# Substitutions in a nanobody against nicotinamide-nucleotide adenylyltransferase

The target was nicotinamide-nucleotide adenylyltransferase.

Target sequence: MKGLYWGRFNPPHKGHIKLVKKILSEINSLIIAVGSARHKNTKRDPFDGKERAKMLKAYLKEEGFDMKKIKIVPVPNGKSMYSSVKNVFRLCPKFDVMYADKETIIKLVNKKVEIRKIKRTGKISSTKIRDAIAKDNKWENLTGKSTAKIIRKLNGIERIKESYGK

Starting nanobody, numbered sequentially along the chain: QVQLQESGGGLVQAGGSLRLSCAASGSDFFILYMGWYRQAPGKQRELVAAIDWNDRTKYANSVKGRFTISRDNAANTVYLQMNSLKPEDTAVYYCNVYALIPADRSEDYWGQGTQVTVSS

Co-folded model of the target and the binder:
Amino acid sequence: MKGLYWGRFNPPHKGHIKLVKKILSEINSLIIAVGSARHKNTKRDPFDGKERAKMLKAYLKEEGFDMKKIKIVPVPNGKSMYSSVKNVFRLCPKFDVMYADKETIIKLVNKKVEIRKIKRTGKISSTKIRDAIAKDNKWENLTGKSTAKIIRKLNGIERIKESYGK
Amino acid sequence: QVQLQESGGGLVQAGGSLRLSCAASGSDFFILYMGWYRQAPGKQRELVAAIDWNDRTKYANSVKGRFTISRDNAANTVYLQMNSLKPEDTAVYYCNVYALIPADRSEDYWGQGTQVTVSS
């Protein structure tokens, strides 16, 4: 059974890893669709989809996941929910079940597509990481070492501060 | 809107074959699911065969091994190959398409139906 998990991962964090572990306890392989792939250098999207996919791949390797079971696919957003969802179906390999938390996505496809609703638990979010970086607060403990290394290599601290107007 | 055009029905002797076609056309849409349903007089409409965007198929038990569903993604067309036809396969066959549309919803679309008559 192949699953699809659609998220932004901007940047990836410990909460994402916990959820991937839970999903892979239920299914054999996972497609991770990295949304908003063409957006970069904004407050909400400081890194583009390729940059985020690189972070996520390195973080999953650091955490000991079997990378043969995981495929990471950057997926650009469209102008509407319709075009964004269409891009997921067009660009991603075949999957049996979609893991989603947005009600608009669930309503759009749930009649003919198996959906398992995901629940976010815990206090970690990509927004909290971006906010902490912009304010020079501690943030590296919210994510993996390899993610933090890639953020620094990309001059990511300065890129995030600039997107906050600093 | 999606428009469906069915073809391929008709009269055939028992043991014969027919191939149904259903072409979907219209403005921008994305097909999640295509299928064939049938309705004999005095009976409820029943699923015959379906194919999804991943080419996974589903068949009614009464047609397994005799009917084959397939699709041509470039033509937005679904086919039903019906072999070893029996008089109990006599029905009106309806094409069904479930599609994402630009109004941010999914809709079912139905063809007008095509008659299949199998004589003994």

All the structures and binding effects described here were predicted by computation, and none was measured.

Round 1. The first substitution was Asn54His, in the binder's CDR2. Asn54 lay against target Lys94, hydrogen-bonded to it through its own backbone, and also bonded to the backbone of target Phe95. Predicted binding was essentially unchanged, so the starting design remained the parent, the best design so far. Histidine still rested on Lys94 and bonded to the target backbone at Pro93 and Lys94, probably an even trade.

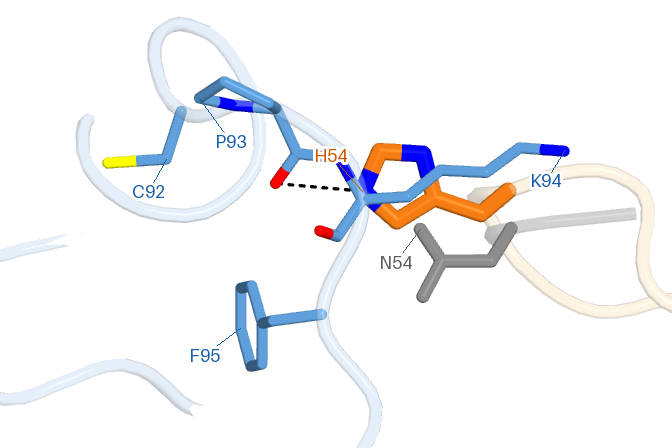
Asn54His, with the old side chain in gray, the new one in orange, and target Cys92, Pro93, Lys94 and Phe95 in blue. Here and below, any dashes link polar atoms that lie close in one sampled model; the description keeps to bonds found in a majority of the models.

Round 2. Tyr33Phe removed the hydroxyl from a CDR1 ring that leaned on target Lys112. The model found the variant about as likely to bind as the parent, and it was not kept. Phenylalanine made the same contact, suggesting that the hydroxyl contributed little.

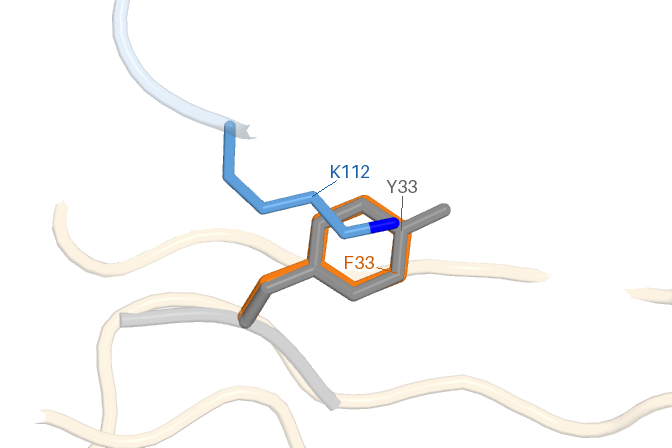
Tyr33Phe beside target Lys112.

Round 3. Asn54Pro replaced the CDR2 residue that hydrogen-bonded to target Lys94 and Phe95. The predicted effect was neutral, and the parent stayed. Proline, which has no hydrogen-bond donor, lost those bonds but still touched Lys94. Binder Trp53 gained a bond to the Phe95 backbone and binder Leu32 reached target Lys112, which may have compensated.

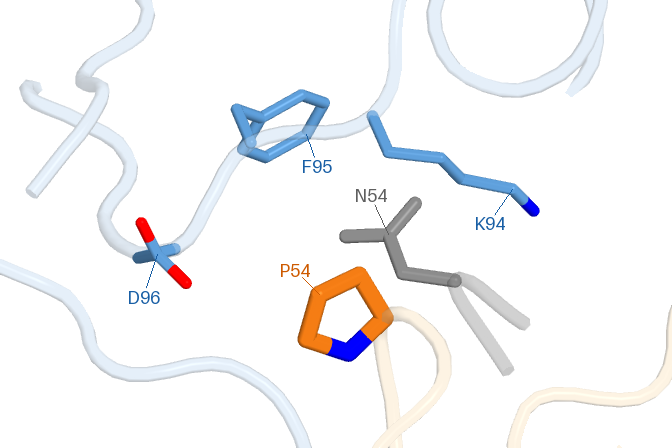
Asn54Pro with target Lys94, Phe95 and Asp96.

Round 4. Trp53His/Arg105Lys altered two loops. In CDR2, Trp53 sat against target Phe89, Phe95 and Val113, while Arg105 in CDR3 only grazed target Leu108. Predicted binding stayed about level, and neither substitution was adopted. The smaller histidine kept Phe89 and Val113 but lost Phe95, Lys105 remained peripheral, and binder Asn54 lost its backbone bond to target Lys94. A smaller ring apparently covered enough of this hydrophobic patch, at least in this pairing.

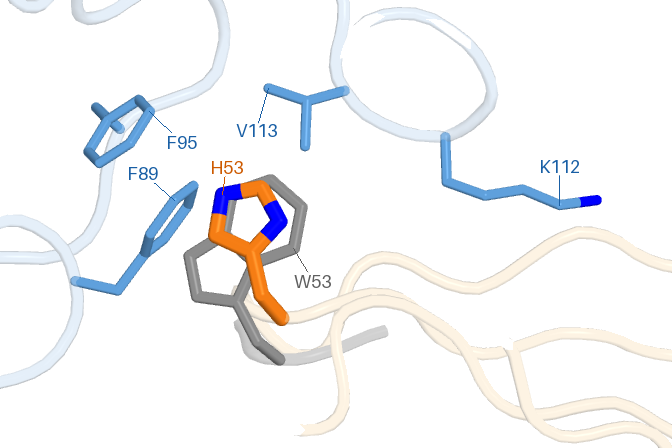
Trp53His among target Phe89, Phe95, Lys112 and Val113.

Round 5. Asp28Val changed a CDR1 residue that touched and hydrogen-bonded to target Tyr82 and formed a salt bridge with target Lys86. It was predicted to destabilize the complex severely and was discarded. The model could not place the variant reliably, so its contacts were unknown. Valine has neither a charge nor a side chain that can hydrogen-bond, so it probably forfeited the polar hold on these helical residues.

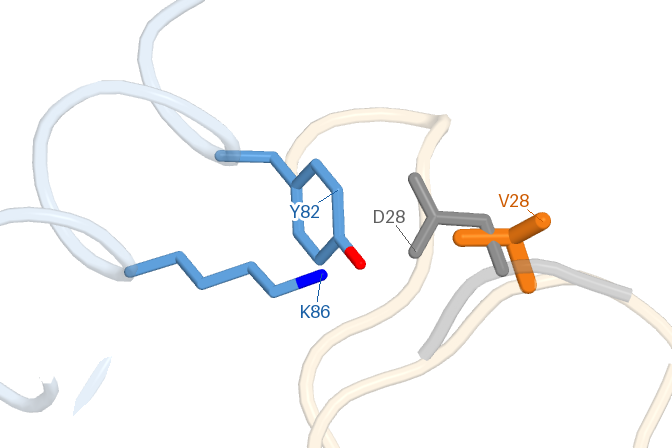
Asp28Val with target Tyr82 and Lys86.

Round 6. Tyr33Ala/Arg105Lys removed the CDR1 ring resting on target Lys112 and exchanged the CDR3 residue that brushed target Leu108. Predicted binding was improved, and this variant became the parent. Ala33 still touched Lys112, binder Leu32 now joined it, and Lys105 hardly reached Leu108. Binder Asn54 lost its backbone bond to target Lys94. Less bulk at position 33 may have let Lys112 settle against CDR1, but neither substitution was tested alone, so the gain belonged to the pair.

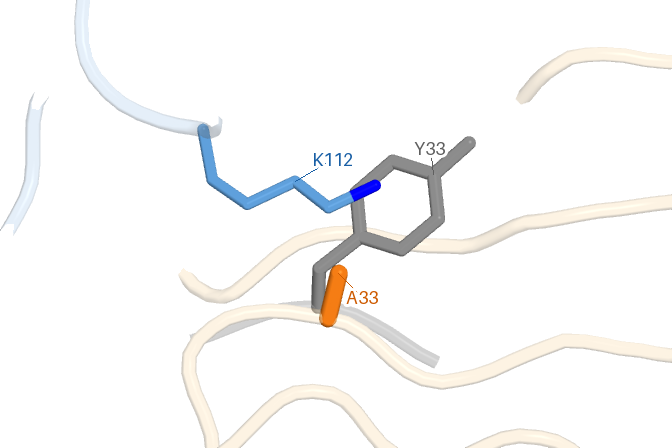
Tyr33Ala beside target Lys112.

Round 7. Asp28Lys/Asp108His replaced two binder acids: Asp28, which engaged target Tyr82 and Lys86, and Asp108 in CDR3, which formed a salt bridge with target Lys111. By the model, the variant was far less likely to bind than the new parent, and it was dropped. No dependable structure emerged. Removing the partners of these lysines and putting a positive charge near Lys86 could each have contributed.

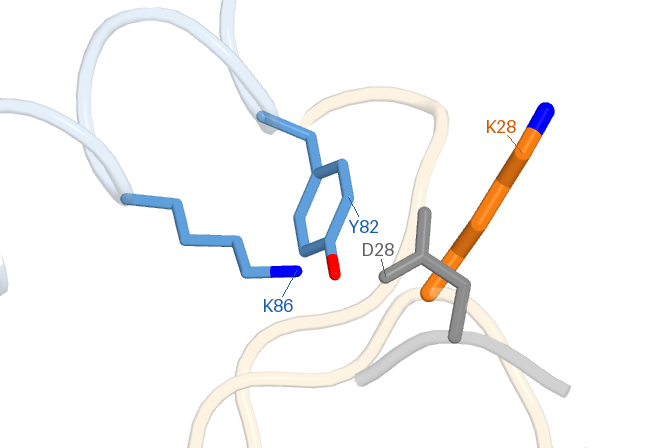
Asp28Lys laid onto the parent's pose, near target Tyr82 and Lys86.

Round 8. Asp28Ile/Asn54Gly changed the CDR1 partner of target Tyr82 and Lys86, along with the CDR2 residue that touched target Lys94 and bonded to the Phe95 backbone. The predicted effect was strongly negative, and the parent stood. The binding arrangement was uncertain. Isoleucine could not form the salt bridge and glycine may have loosened CDR2, but this round could not separate the two.

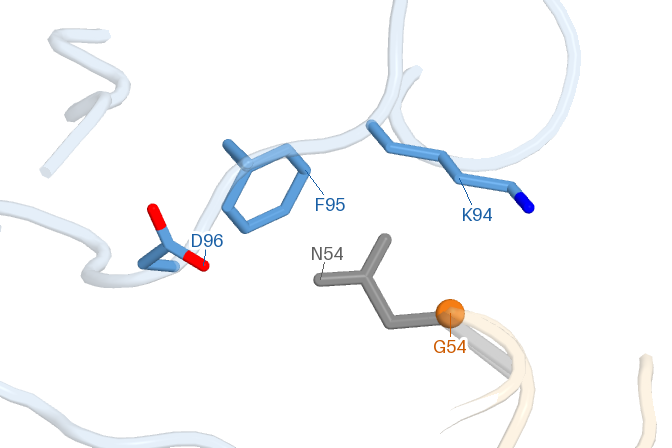
Asn54Gly superimposed on the parent's pose, with target Lys94, Phe95 and Asp96.

Round 9. Asp28Ile was then made alone, again replacing the acid that faced target Tyr82 and Lys86. Predicted binding was greatly reduced, and the variant was set aside without a trustworthy pose. This substitution was therefore enough for a large loss without Asn54Gly. As with valine, a branched hydrocarbon seemed unable to stand in for the carboxylate.

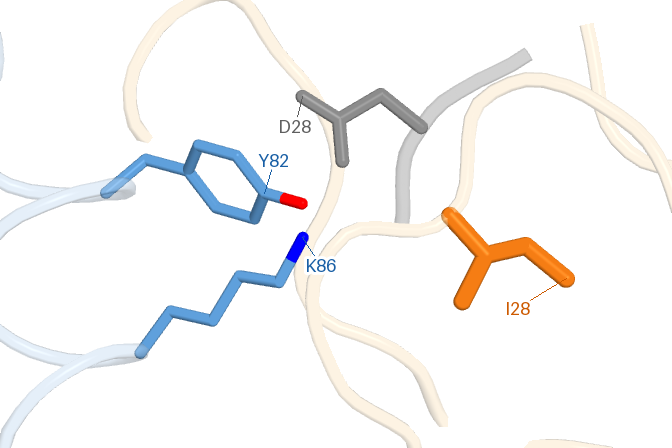
Asp28Ile laid onto the parent's pose, beside target Tyr82 and Lys86.

Round 10. Phe29Leu changed a CDR1 residue whose backbone hydrogen-bonded to target Tyr82. The model made binding much less likely, so Phe29 stayed. The variant had no well-defined placement, and the contacts did not explain the loss, since leucine offers the same backbone. Perhaps the phenyl ring supported the shape of the loop.

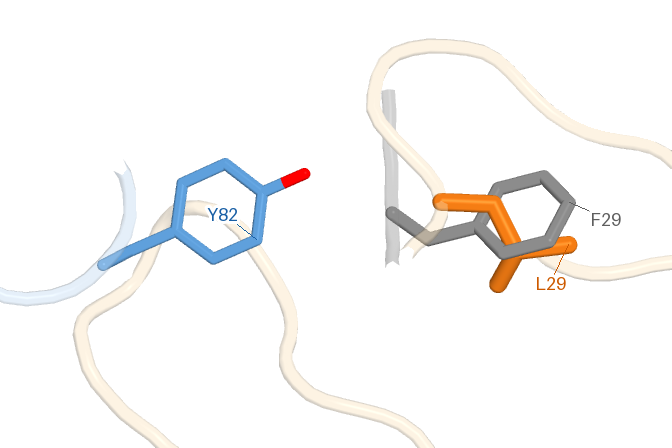
Phe29Leu near target Tyr82.

Round 11. Asp104Tyr/Lys105Arg altered neighbors in CDR3. Asp104 lay against target Met81 and hydrogen-bonded to the backbone of target Tyr82, while Lys105 skimmed target Leu108. The pair was predicted to destabilize the complex greatly and was not carried forward. New contacts could not be assigned. Because arginine had been accommodated in the starting design, the likelier cause was the bulky tyrosine replacing a compact hydrogen-bond acceptor, although it was not tested alone.

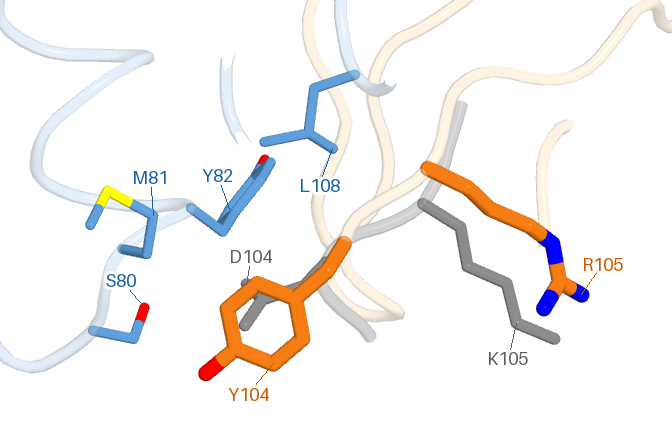
Asp104Tyr/Lys105Arg with target Ser80, Met81, Tyr82 and Leu108.

Round 12. Asp28Ser/Asn54Glu took an acid from the position contacting target Tyr82 and Lys86 and added one at the position contacting target Lys94 and Phe95. Predicted binding was sharply reduced, leaving the parent in place. The model settled on no reliable complex. Serine is polar but cannot form a salt bridge, which fitted the earlier losses at position 28, though the glutamate may also have mattered.

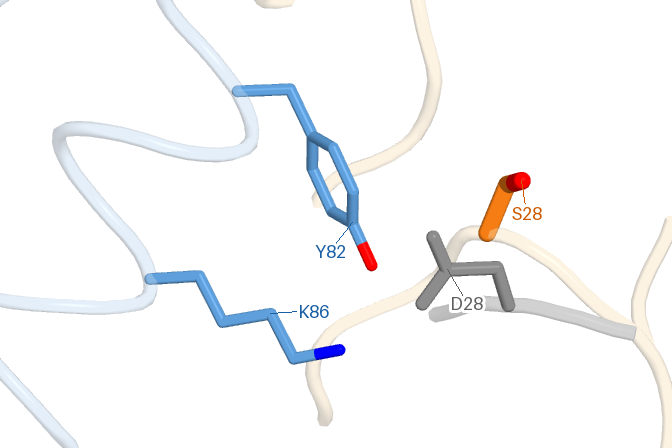
Asp28Ser overlaid on the parent's pose, with target Tyr82 and Lys86.

Round 13. Phe29Tyr added a hydroxyl to the CDR1 residue whose backbone bonded to target Tyr82. The predicted effect was negative, though less so than with leucine, and the parent was retained. Tyr29 kept the backbone bond and binder Trp53 gained contact with target Lys94, but binder Asp28 lost its hold on both Tyr82 and Lys86. This suggested that the side chain at position 29 helped to position its neighbor, and that phenylalanine did so better than either replacement.

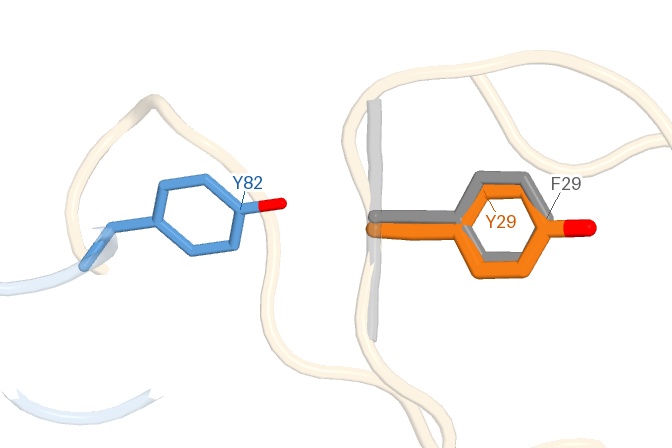
Phe29Tyr near target Tyr82.

Round 14. Asn54Asp/Pro102Gln changed the CDR2 contact with target Lys94 and Phe95, together with a CDR3 proline lying against target Tyr82. This variant was far less likely to bind, by the model, and was rejected. Its pose was unresolved. Position 54 had tolerated histidine and proline, so the loss of Pro102's rigid ring against the tyrosine was a plausible cause, but an effect of the new aspartate could not be excluded.

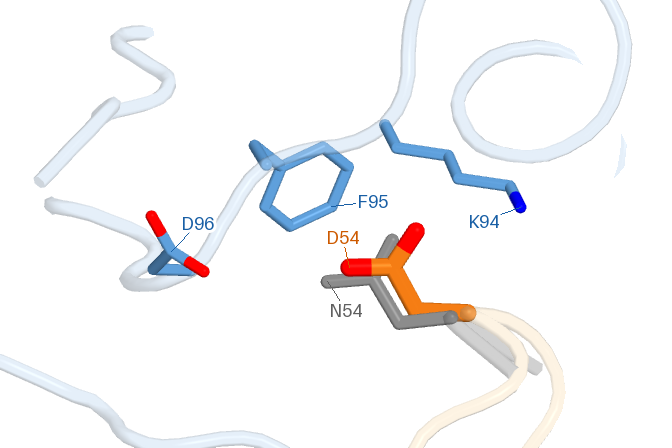
Asn54Asp laid onto the parent's pose, with target Lys94, Phe95 and Asp96.

Round 15. Phe30Thr replaced a CDR1 ring that nestled against target Lys86 and Phe89. A large destabilization of the complex was predicted, and Phe30 was kept. The model gave no credible placement for the variant. Small, polar threonine probably could not cover the lysine's hydrocarbon stem and the adjacent aromatic ring as phenylalanine had.

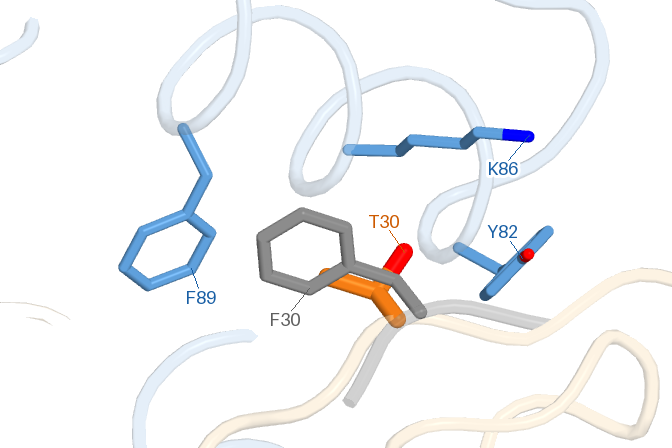
Phe30Thr with target Tyr82, Lys86 and Phe89.

Round 16. Asp52Lys reversed the charge of a CDR2 residue that had no consistent contact with the target. Predicted binding was greatly improved, and the variant became the parent. Lys52 hydrogen-bonded to the backbone of target Lys112. Its long side chain presumably brought a donor to a carbonyl oxygen, which the short, negative aspartate could not do. Even on this lysine-rich surface, then, a positive residue could find a suitable partner.

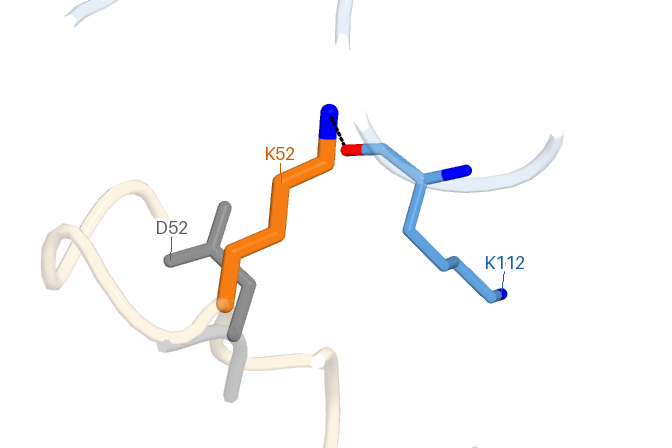
Asp52Lys beside target Lys112.

Round 17. Asp28Phe/Ser106Val replaced the CDR1 partner of target Tyr82 and Lys86 and a CDR3 serine that hydrogen-bonded to the backbone of target Leu108. Against the latest parent, the predicted effect was strongly negative, and neither substitution was kept. The variant could not be positioned with confidence. Both new side chains lacked the polar groups behind the old bonds, so either could have been responsible.

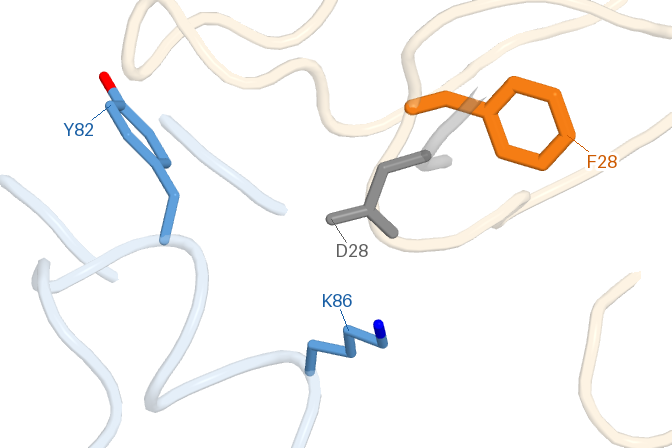
Asp28Phe with target Tyr82 and Lys86.

The best design overall came from round 16 and carried Tyr33Ala/Asp52Lys/Arg105Lys. Its interface was modelled with confidence, and its predicted binding was greatly improved over the start.

Final sequence: QVQLQESGGGLVQAGGSLRLSCAASGSDFFILAMGWYRQAPGKQRELVAAIKWNDRTKYANSVKGRFTISRDNAANTVYLQMNSLKPEDTAVYYCNVYALIPADKSEDYWGQGTQVTVSS

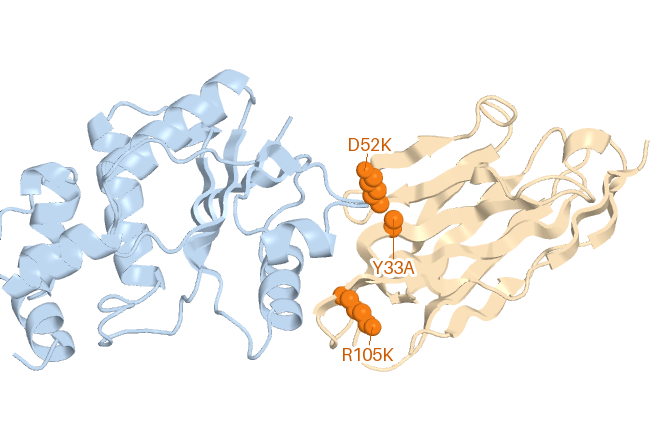
The whole final complex, with the target in pale blue, the binder in pale orange, and the side chains that differ from the start as orange spheres.

The predictions most clearly favored a particular CDR1 against the helical target residues Tyr82, Lys86 and Phe89: aspartate at binder position 28 for its salt bridge and hydrogen bond, phenylalanine at 29, probably for loop shape, and phenylalanine at 30 for packing. Near target Lys112, they favored lysine at binder position 52 as a long donor to the backbone. A small alanine at 33 was also favored, though only tested together with Lys105.

In CDR3, the favored design kept Pro102 and Asp104 against target Tyr82, Ser106 bonded to target Leu108, and Asp108 paired with target Lys111, although the evidence for each came from double substitutions. Binder Leu32, Tyr98 and Leu100 supplied further packing, while binder Asp55 and Arg56 formed salt bridges with target Lys94 and Asp96, respectively. None of these was varied, nor was framework Arg71, whose positive charge lay close to that of Lys94. Binder positions 53 and 54 tolerated some changes without predicted gain.

The predictions argued against hydrophobic replacements for Asp28, even conservative changes to Phe29, and a small polar residue in place of Phe30. Overall, they favored preserving the acids that met target lysines and the aromatic rings at 29 and 30, while adding a hydrogen bond to target backbone within reach.